Student: How can a binder cover exposed aromatic rings while also satisfying the charges and backbone groups around them? That is the problem at this site on a type II toxin-antitoxin system antitoxin SocA domain-containing protein from Mesomycoplasma lagogenitalium.

The target sequence is: MNKFKPISALLFFETFLKYCNLKKFKDWNLLTWQQKMLFFTHWAVLKKFDISLFKEEFKAFYFGTNILEVFWKQKYTVFKSEDIEKTTESKIKRELSDKFNIEDKIIDYILSVWNKLGNLTREELVILAHQLNSWKDIYDENSVGKTITNNKMKEDNLDILEKYLDIK

The starting nanobody is: QVQLVESGGGLVQAGGSLRLSCAASGYIPKDIAYGWYRQAPGKERELVAGIGGSGSDPYYADSVKGRFTISRDNAKNTVYLQMNSLKPEDTAVYYCAAHYMANYNYDYWGQGTQVTVSS

Backbone model:
């Protein structure tokens, strides 16, 4: 059993915004894009390392997955990415490692996932989420917001995405 | 597109209870979340409680946890805020809001209902 203690997705995203130039991504400021990037970060780390990265639960909505705690903060916090100083990848890794005590290899993988998926539009990310059995099996239009568990995510098998993200 | 009408406000003594209702009408998108907000004189509007979907997924501000309960009745398109153990600090205009979770720019607000808690 992995002894990694899951971290706050909200705090991770706020820290990530501070030290990464997310404005280079077309849809960076859209709530749906942000939610999907958090989901796929968690999903990819879970699939690659069998580690539950975020402590919050992901819920199944019509437009894919959401963390409700992040959603409520998105409404009342201006998430902004500032390019005050172009930082090195080493500095970003140090800030993430220091704040969350995450192993460097996992941080490197997270950065790889963001670079590979970040240029997708919010619509493209929703299409990807809709292809996952974890979403398809849990989404219920008559009972929106059911939890997608880590076990359901581990059962996902989308070969093209898994190869693209270096999971397989 | 969504219209929201709040009711149930009033004057109540400290320690008492009130139940606020928010009736939603018009076109209601599938991925909609409802929030109760309040604004006291001279203060910014603050989120009190939120609920999305149909499961056990409520959100509460720390100041109301254990005292307030948000719920929704999807058959009636109505959202409730049960407010127990009321304090004078809870005095405010309470607003119902609807948030379209898939689209950043679609927030709908009711007109508000006054809650006054006397000491």
């Amino acid at each position: 059993m992995n002894k990694f203690k899951p971290i706050s997705a909200l705090l991770f995203f706020e820290t990530f915004l501070k030290y990464c130039n997310l404005k280079k991504f077309k849809d960076w400021n859209l709530l749906t894009w942000q939610q999907k990037m958090l989901f796929f970060t968690h999903w990819a780390v879970l699939k690659k390392f069998d580690i539950s990265l975020f402590k919050e639960e992901f819920k199944a909505f019509y437009f894919g997955t959401n963390i409700l705690e992040v959603f409520w903060k998105q409404k009342y916090t201006v998430f902004k990415s500032e390019d005050i100083e172009k930082t090195t990848e080493s500095k970003i890794k140090r800030e993430l490692s220091d704040k969350f005590n995450i192993e460097d290899k996992i941080i490197d993988y997270i950065l790889s996932v963001w670079n590979k998926l970040g240029n997708l539009t919010r619509e493209e990310l929703v299409i990807l989420a809709h292809q996952l059995n974890s979403w398809k099996d849990i989404y219920d239009e008559n009972s929106v917001g059911k939890t997608i568990t880590n076990n359901k995510m581990k059962e996902d098998n989308l070969d093209i995405l898994e190869k693209y993200l270096d999971i397989k | 597109q969504v219209q929201l009408v709040e009711s149930g406000g009033g004057l109540v003594q400290a320690g008492g209870s009130l139940r606020l209702s928010c009736a939603a009408s018009g076109y209601i998108p599938k991925d909609i979340a409802y929030g109760w907000y309040r604004q006291a004189p001279g203060k910014e509007r603050e989120l009190v409680a939120g609920i999305g979907g149909s499961g056990s997924d409520p959100y509460y501000a720390d100041s109301v946890k254990g005292r307030f309960t948000i719920s929704r009745d999807n058959a009636k398109n109505t959202v409730y805020l049960q407010m127990n153990s009321l304090k004078p600090e809870d005095t405010a205009v309470y607003y119902c809001a609807a948030h379209y979770m898939a689209n950043y720019n679609y927030d709908y607000w009711g007109q508000g209902t006054q809650v006054t808690v006397s000491s």

Tutor: Every structure and binding effect here is a prediction, and none is measured. Numbering runs sequentially along each chain, without an antibody scheme. The binder's three loops, CDR1 to CDR3, meet the target's Phe61, Tyr62 and Phe63 in a loop, and its Phe71 and Trp72 in a helix. Each round builds on the best design so far, the parent sequence.

Student: What does A102E do in CDR3?

Tutor: It is predicted to be advantageous, and joins the parent sequence. Glu102 keeps alanine's contact with target Phe63, though a backbone hydrogen bond to target Thr32 drops out and binder Tyr100 leaves Phe63. These contacts don't explain the gain.

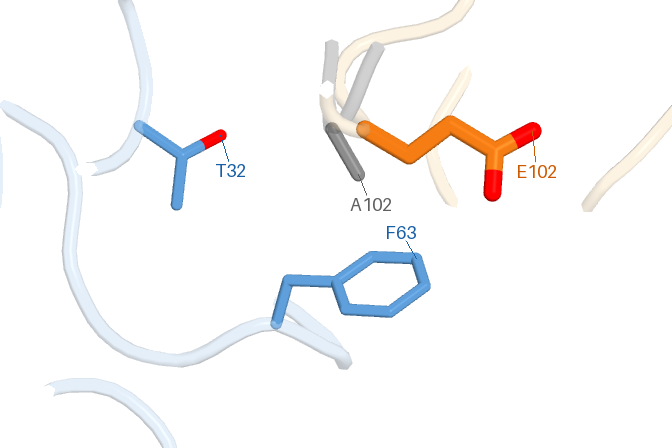
A102E beside target Thr32 and Phe63, with the old side chain gray, the new one orange and target residues blue. Here and below, any dashes link polar atoms that lie close in one sampled model; the text follows the consensus of the predictions, so the two can differ.

Student: And K30N, S56L, H99F and N105Y together?

Tutor: That variant is predicted to bind more weakly. Leu56 settles against target Leu68 and Gly145, and Phe99 adds target Phe71. However, positions 30 and 105 lose hydrogen bonds to target Glu141 and Lys75 respectively, and binder Asp31 releases target Phe61 and Tyr62. The losses may outweigh the added packing, but no single swap can be blamed.

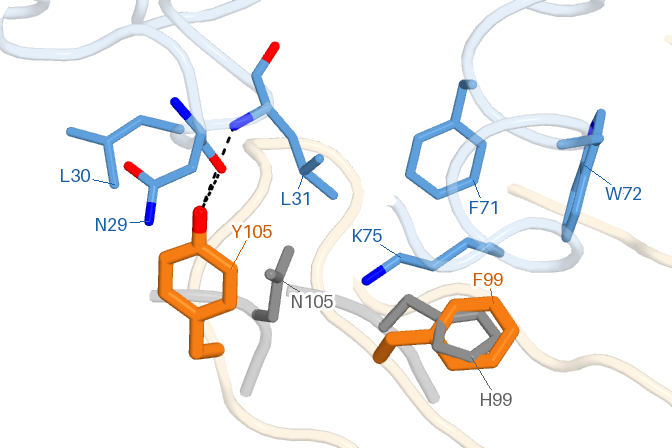
H99F and N105Y with target Leu30, Leu31, Phe71, Trp72 and Lys75.

Student: What about D31F and A33F in CDR1, with I51W and G53L in CDR2?

Tutor: The set is predicted to be severely damaging, and the binder cannot be placed reliably. In the parent, Asp31 hydrogen-bonds to the backbone of target Tyr62 and Phe63, while Ala33 rests against target Phe71 and Trp72. A phenylalanine side chain cannot make those bonds, and four larger residues may crowd the interface.

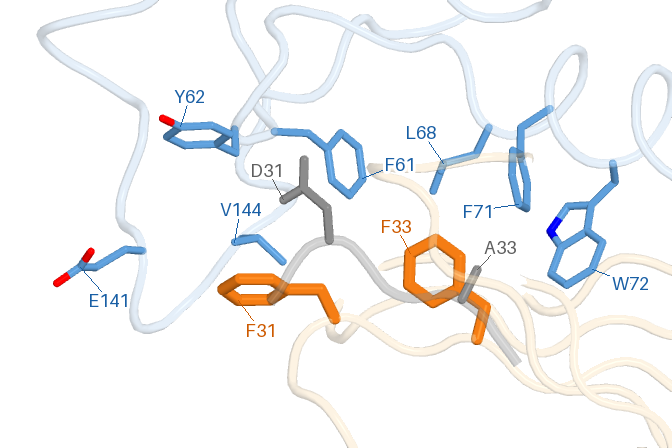
D31F and A33F with target Phe61, Tyr62, Phe71 and Trp72.

Student: How does D107W fare in CDR3?

Tutor: Binding is predicted to be weaker. Tryptophan reaches target Phe71, Trp72 and Lys75, but gives up aspartate's salt bridge to that lysine. Binder Leu47 and His99 also lose contacts. The charge pair seems worth more than the ring.

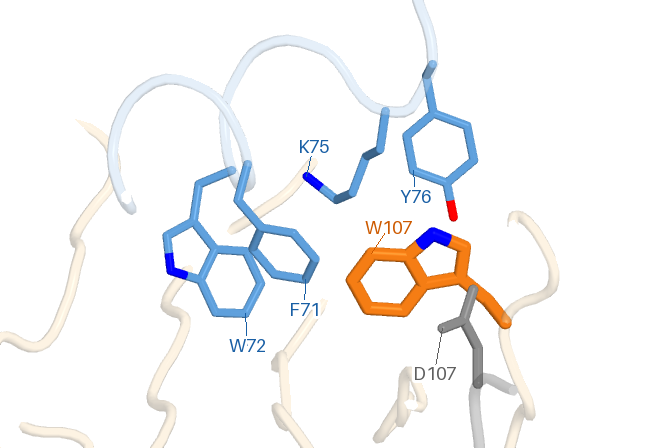
D107W with target Phe71, Trp72, Lys75 and Tyr76.

Student: Suppose CDR2 takes S54P, S56P, D57N and Y59I.

Tutor: Together they are predicted to be damaging. Ser54's hydrogen bonds to target Ser143 and Val144 vanish, as does Asp57's salt bridge to target Lys59. Ile59 touches target Leu68 and Trp72, but the binder shifts and its Asp31 loses both bonds to the target backbone. Two prolines may distort the loop.

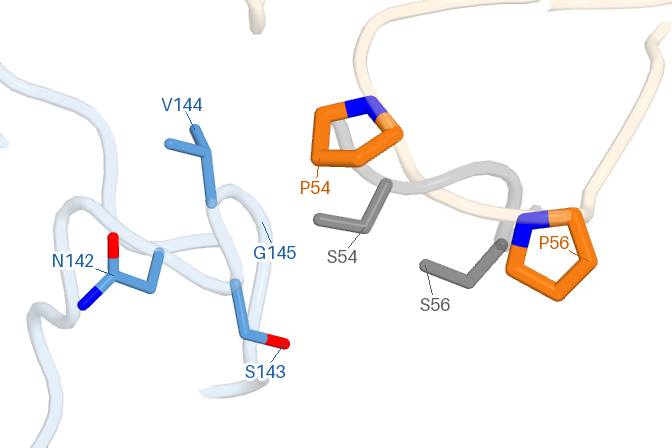
S54P and S56P with target Asn142, Ser143, Val144 and Gly145.

Student: What happens with G35Y in CDR1?

Tutor: The design is predicted to bind far more weakly, with no dependable bound arrangement. Gly35 only grazes target Trp72, yet there is probably no room for a ring here.

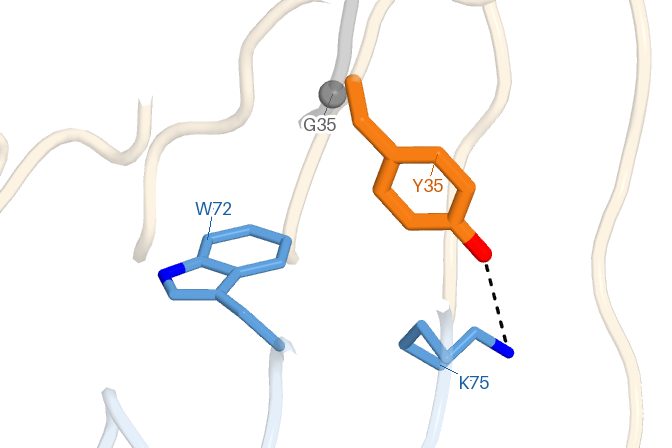
G35Y with target Trp72 and Lys75.

Student: And D31Y, Y34R, G50E and Y59R, across CDR1 and CDR2?

Tutor: This combination is predicted to be very damaging, and its binding geometry is uncertain. It removes the hydrogen-bonding Asp31 side chain and puts charges at three positions bordering target Trp72. Burying charge beside that ring could be costly, though the effects can't be separated.

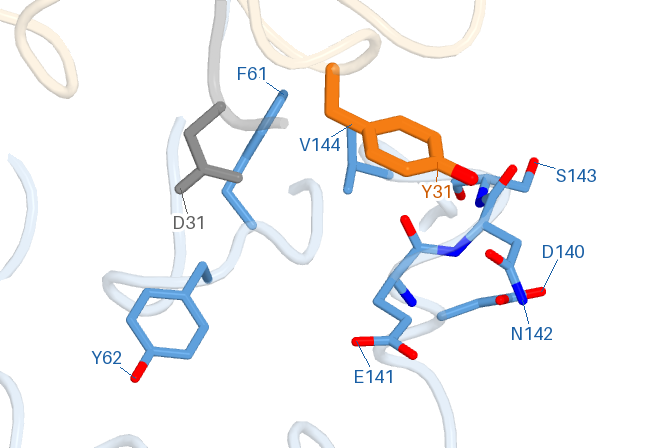
D31Y, laid onto the earlier design's pose, with target Phe61, Tyr62 and Glu141.

Student: What does G50V do alone?

Tutor: Much weaker binding is predicted, again without a trustworthy complex. Gly50 lies at the edge of target Trp72. Valine is uncharged, so the trouble here may be bulk or restricted backbone freedom.

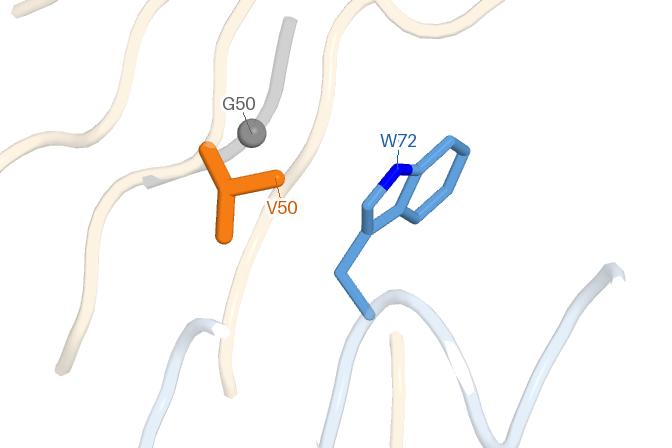
G50V beside target Trp72.

Student: And next door, I51P?

Tutor: It is predicted to be highly damaging, leaving the binder's placement unresolved. Ile51 hardly meets target Trp72, so lost contact explains little. Proline lacks a backbone amide hydrogen and may disrupt the strand leading into the loop.

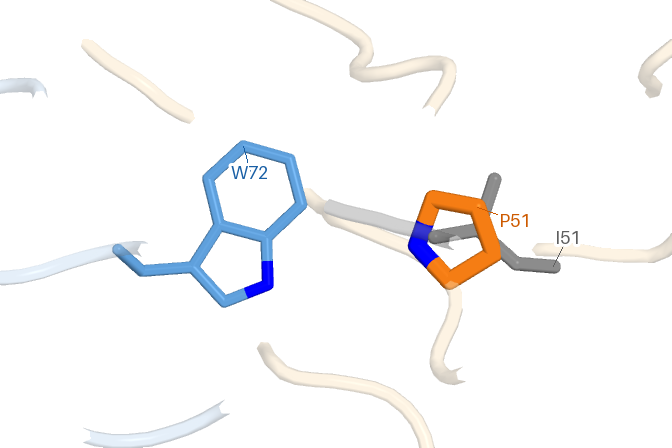
I51P beside target Trp72.

Student: How about G53F in the same loop?

Tutor: That variant is predicted to bind much more weakly. Gly53 just brushes target Phe61 and Val144. Phenylalanine leans on Val144, but the binder moves, losing Asp31's bonds to the target backbone and Ser54's backbone bond to Val144. The ring appears to wedge the partners out of alignment.

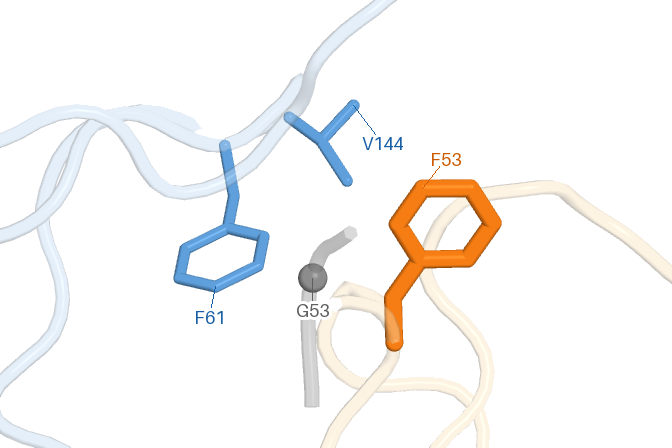
G53F with target Phe61 and Val144.

Student: What comes of Y34A in CDR1?

Tutor: It is predicted to be damaging. Both residues make only glancing contact with target Trp72, so the interface offers no explanation. Tyrosine may support the binder's own loops.

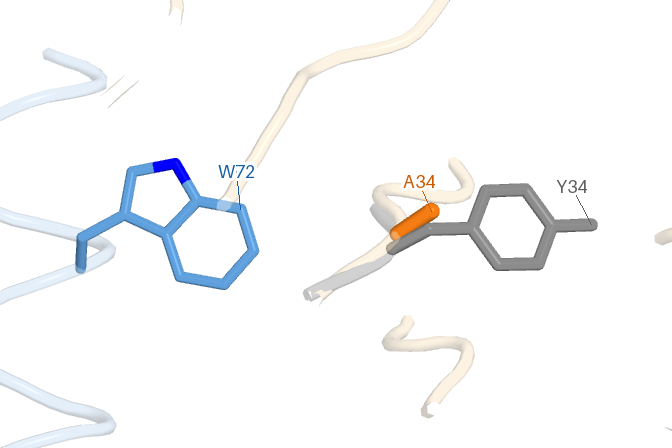
Y34A beside target Trp72.

Student: What about D57N by itself?

Tutor: This design is predicted to bind more tightly, and becomes the parent sequence. Binder Asp57 pairs with target Lys59 but sits near the negative target Glu57. Neutral asparagine hydrogen-bonds to Lys59 and the backbone of target Gly145, and contacts target Leu68. It plausibly relieves repulsion while keeping a polar link, a benefit not seen in the earlier group with two prolines.

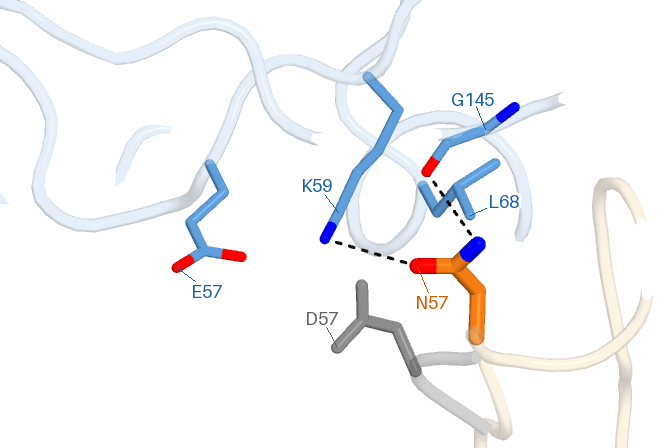
D57N with target Glu57, Lys59, Leu68 and Gly145.

Student: And M101L in CDR3?

Tutor: The swap is predicted to be strongly damaging. Methionine lies against target Phe61, Asn66 and Phe71, whereas leucine keeps only the two rings. Its shorter, branched chain may fit less well in this setting.

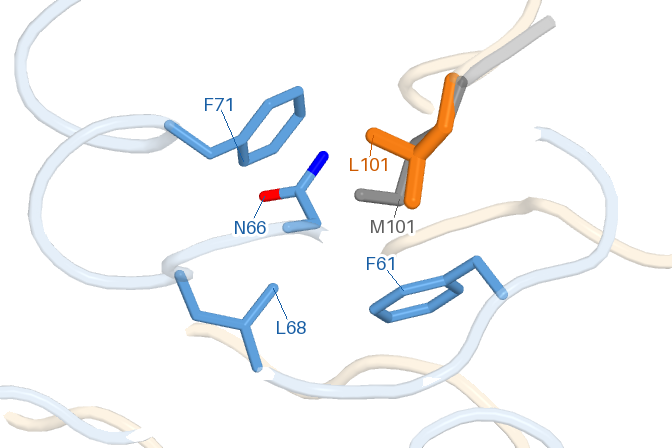
M101L with target Phe61, Asn66, Leu68 and Phe71.

Student: What if M101L comes with A33V, G52D and Y104R?

Tutor: The group is predicted to be advantageous, and all four swaps enter the parent sequence. The binder repositions, and Leu101 now reaches target Asn66 and Leu68 as well as both rings. Val33 retains target Phe71 and Trp72, Asp52 gains target Phe61, and Arg104 meets target Leu31. Leucine's fit apparently depends on its surroundings, but no one swap can take the credit.

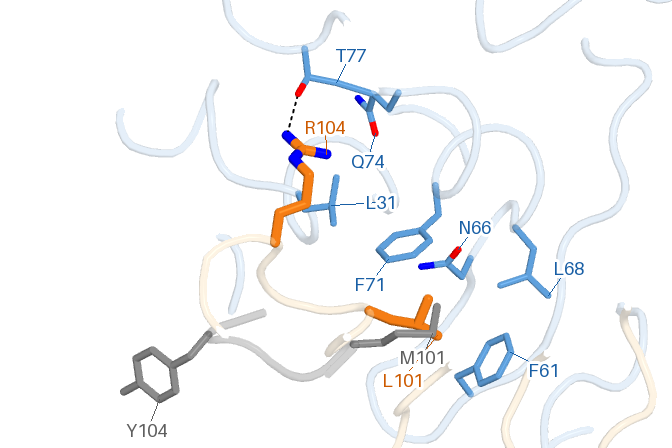
M101L and Y104R with target Leu31, Phe61, Asn66, Leu68 and Phe71.

Student: How does K30R do in CDR1?

Tutor: It is predicted to be tolerated, with essentially no change, so the parent keeps lysine. Either long, positive side chain rests on target Tyr62.

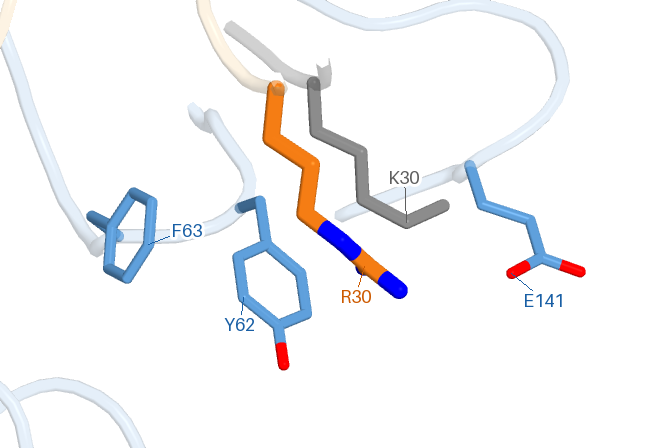
K30R with target Tyr62, Phe63 and Glu141.

Student: And N57H in CDR2?

Tutor: It is predicted to bind far more weakly, so asparagine stays. Histidine preserves the hydrogen bonds to target Lys59 and Gly145. Binder Ser54 loses its packing against target Val144, while binder Glu102 gains a salt bridge to target Arg122. These changes don't account for so large a drop.

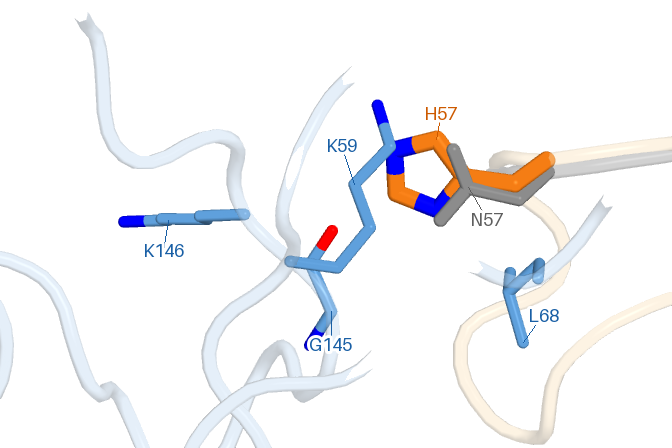
N57H with target Lys59, Leu68, Gly145 and Lys146.

Student: Which design comes out best overall?

Tutor: The one carrying A33V, G52D, D57N, M101L, A102E and Y104R. It is predicted to bind far more tightly than the start, with a confidently modelled interface.

Its sequence is: QVQLVESGGGLVQAGGSLRLSCAASGYIPKDIVYGWYRQAPGKERELVAGIDGSGSNPYYADSVKGRFTISRDNAKNTVYLQMNSLKPEDTAVYYCAAHYLENRNYDYWGQGTQVTVSS

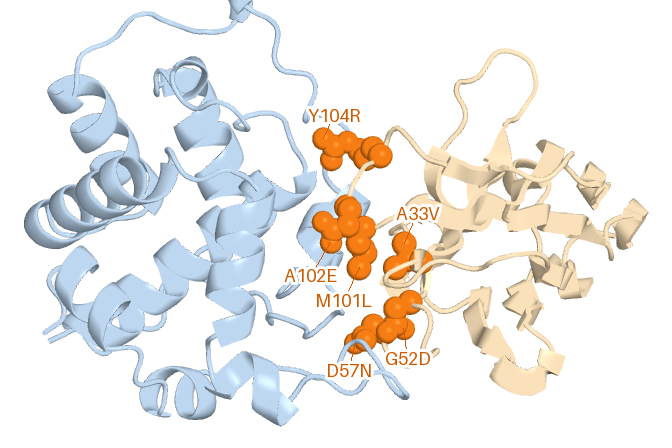
The whole final complex, with the target pale blue, the binder pale orange and side chains that differ from the start as orange spheres.

Student: So what does this target want from a binder?

Tutor: The predictions favor close packing on its aromatic rings, framed by hydrogen bonds. Binder Val33 and His99 cover target Phe71 and Trp72, with binder Leu47 and Tyr59 also against Trp72. Position 101 suits a hydrophobic chain spanning target Phe61, Asn66 and Phe71: methionine originally, or leucine alongside its three companion swaps.

Around that core, they favor binder Asp31 for the backbone of target Tyr62 and Phe63, a small polar Ser54 for target Val144, and a neutral amide at 57 for target Lys59 and Gly145. Glutamate is preferred to alanine at 102, and in the final model it hydrogen-bonds to target Thr32. Position 30 accepts lysine or arginine.

They disfavor enlarging the binder's glycines at 35, 50 and 53, putting proline at 51 or histidine at 57, trimming Tyr34 to alanine, and replacing Asp107 with tryptophan. Added bulk is a poor trade in these models when it costs the polar contacts around the rings.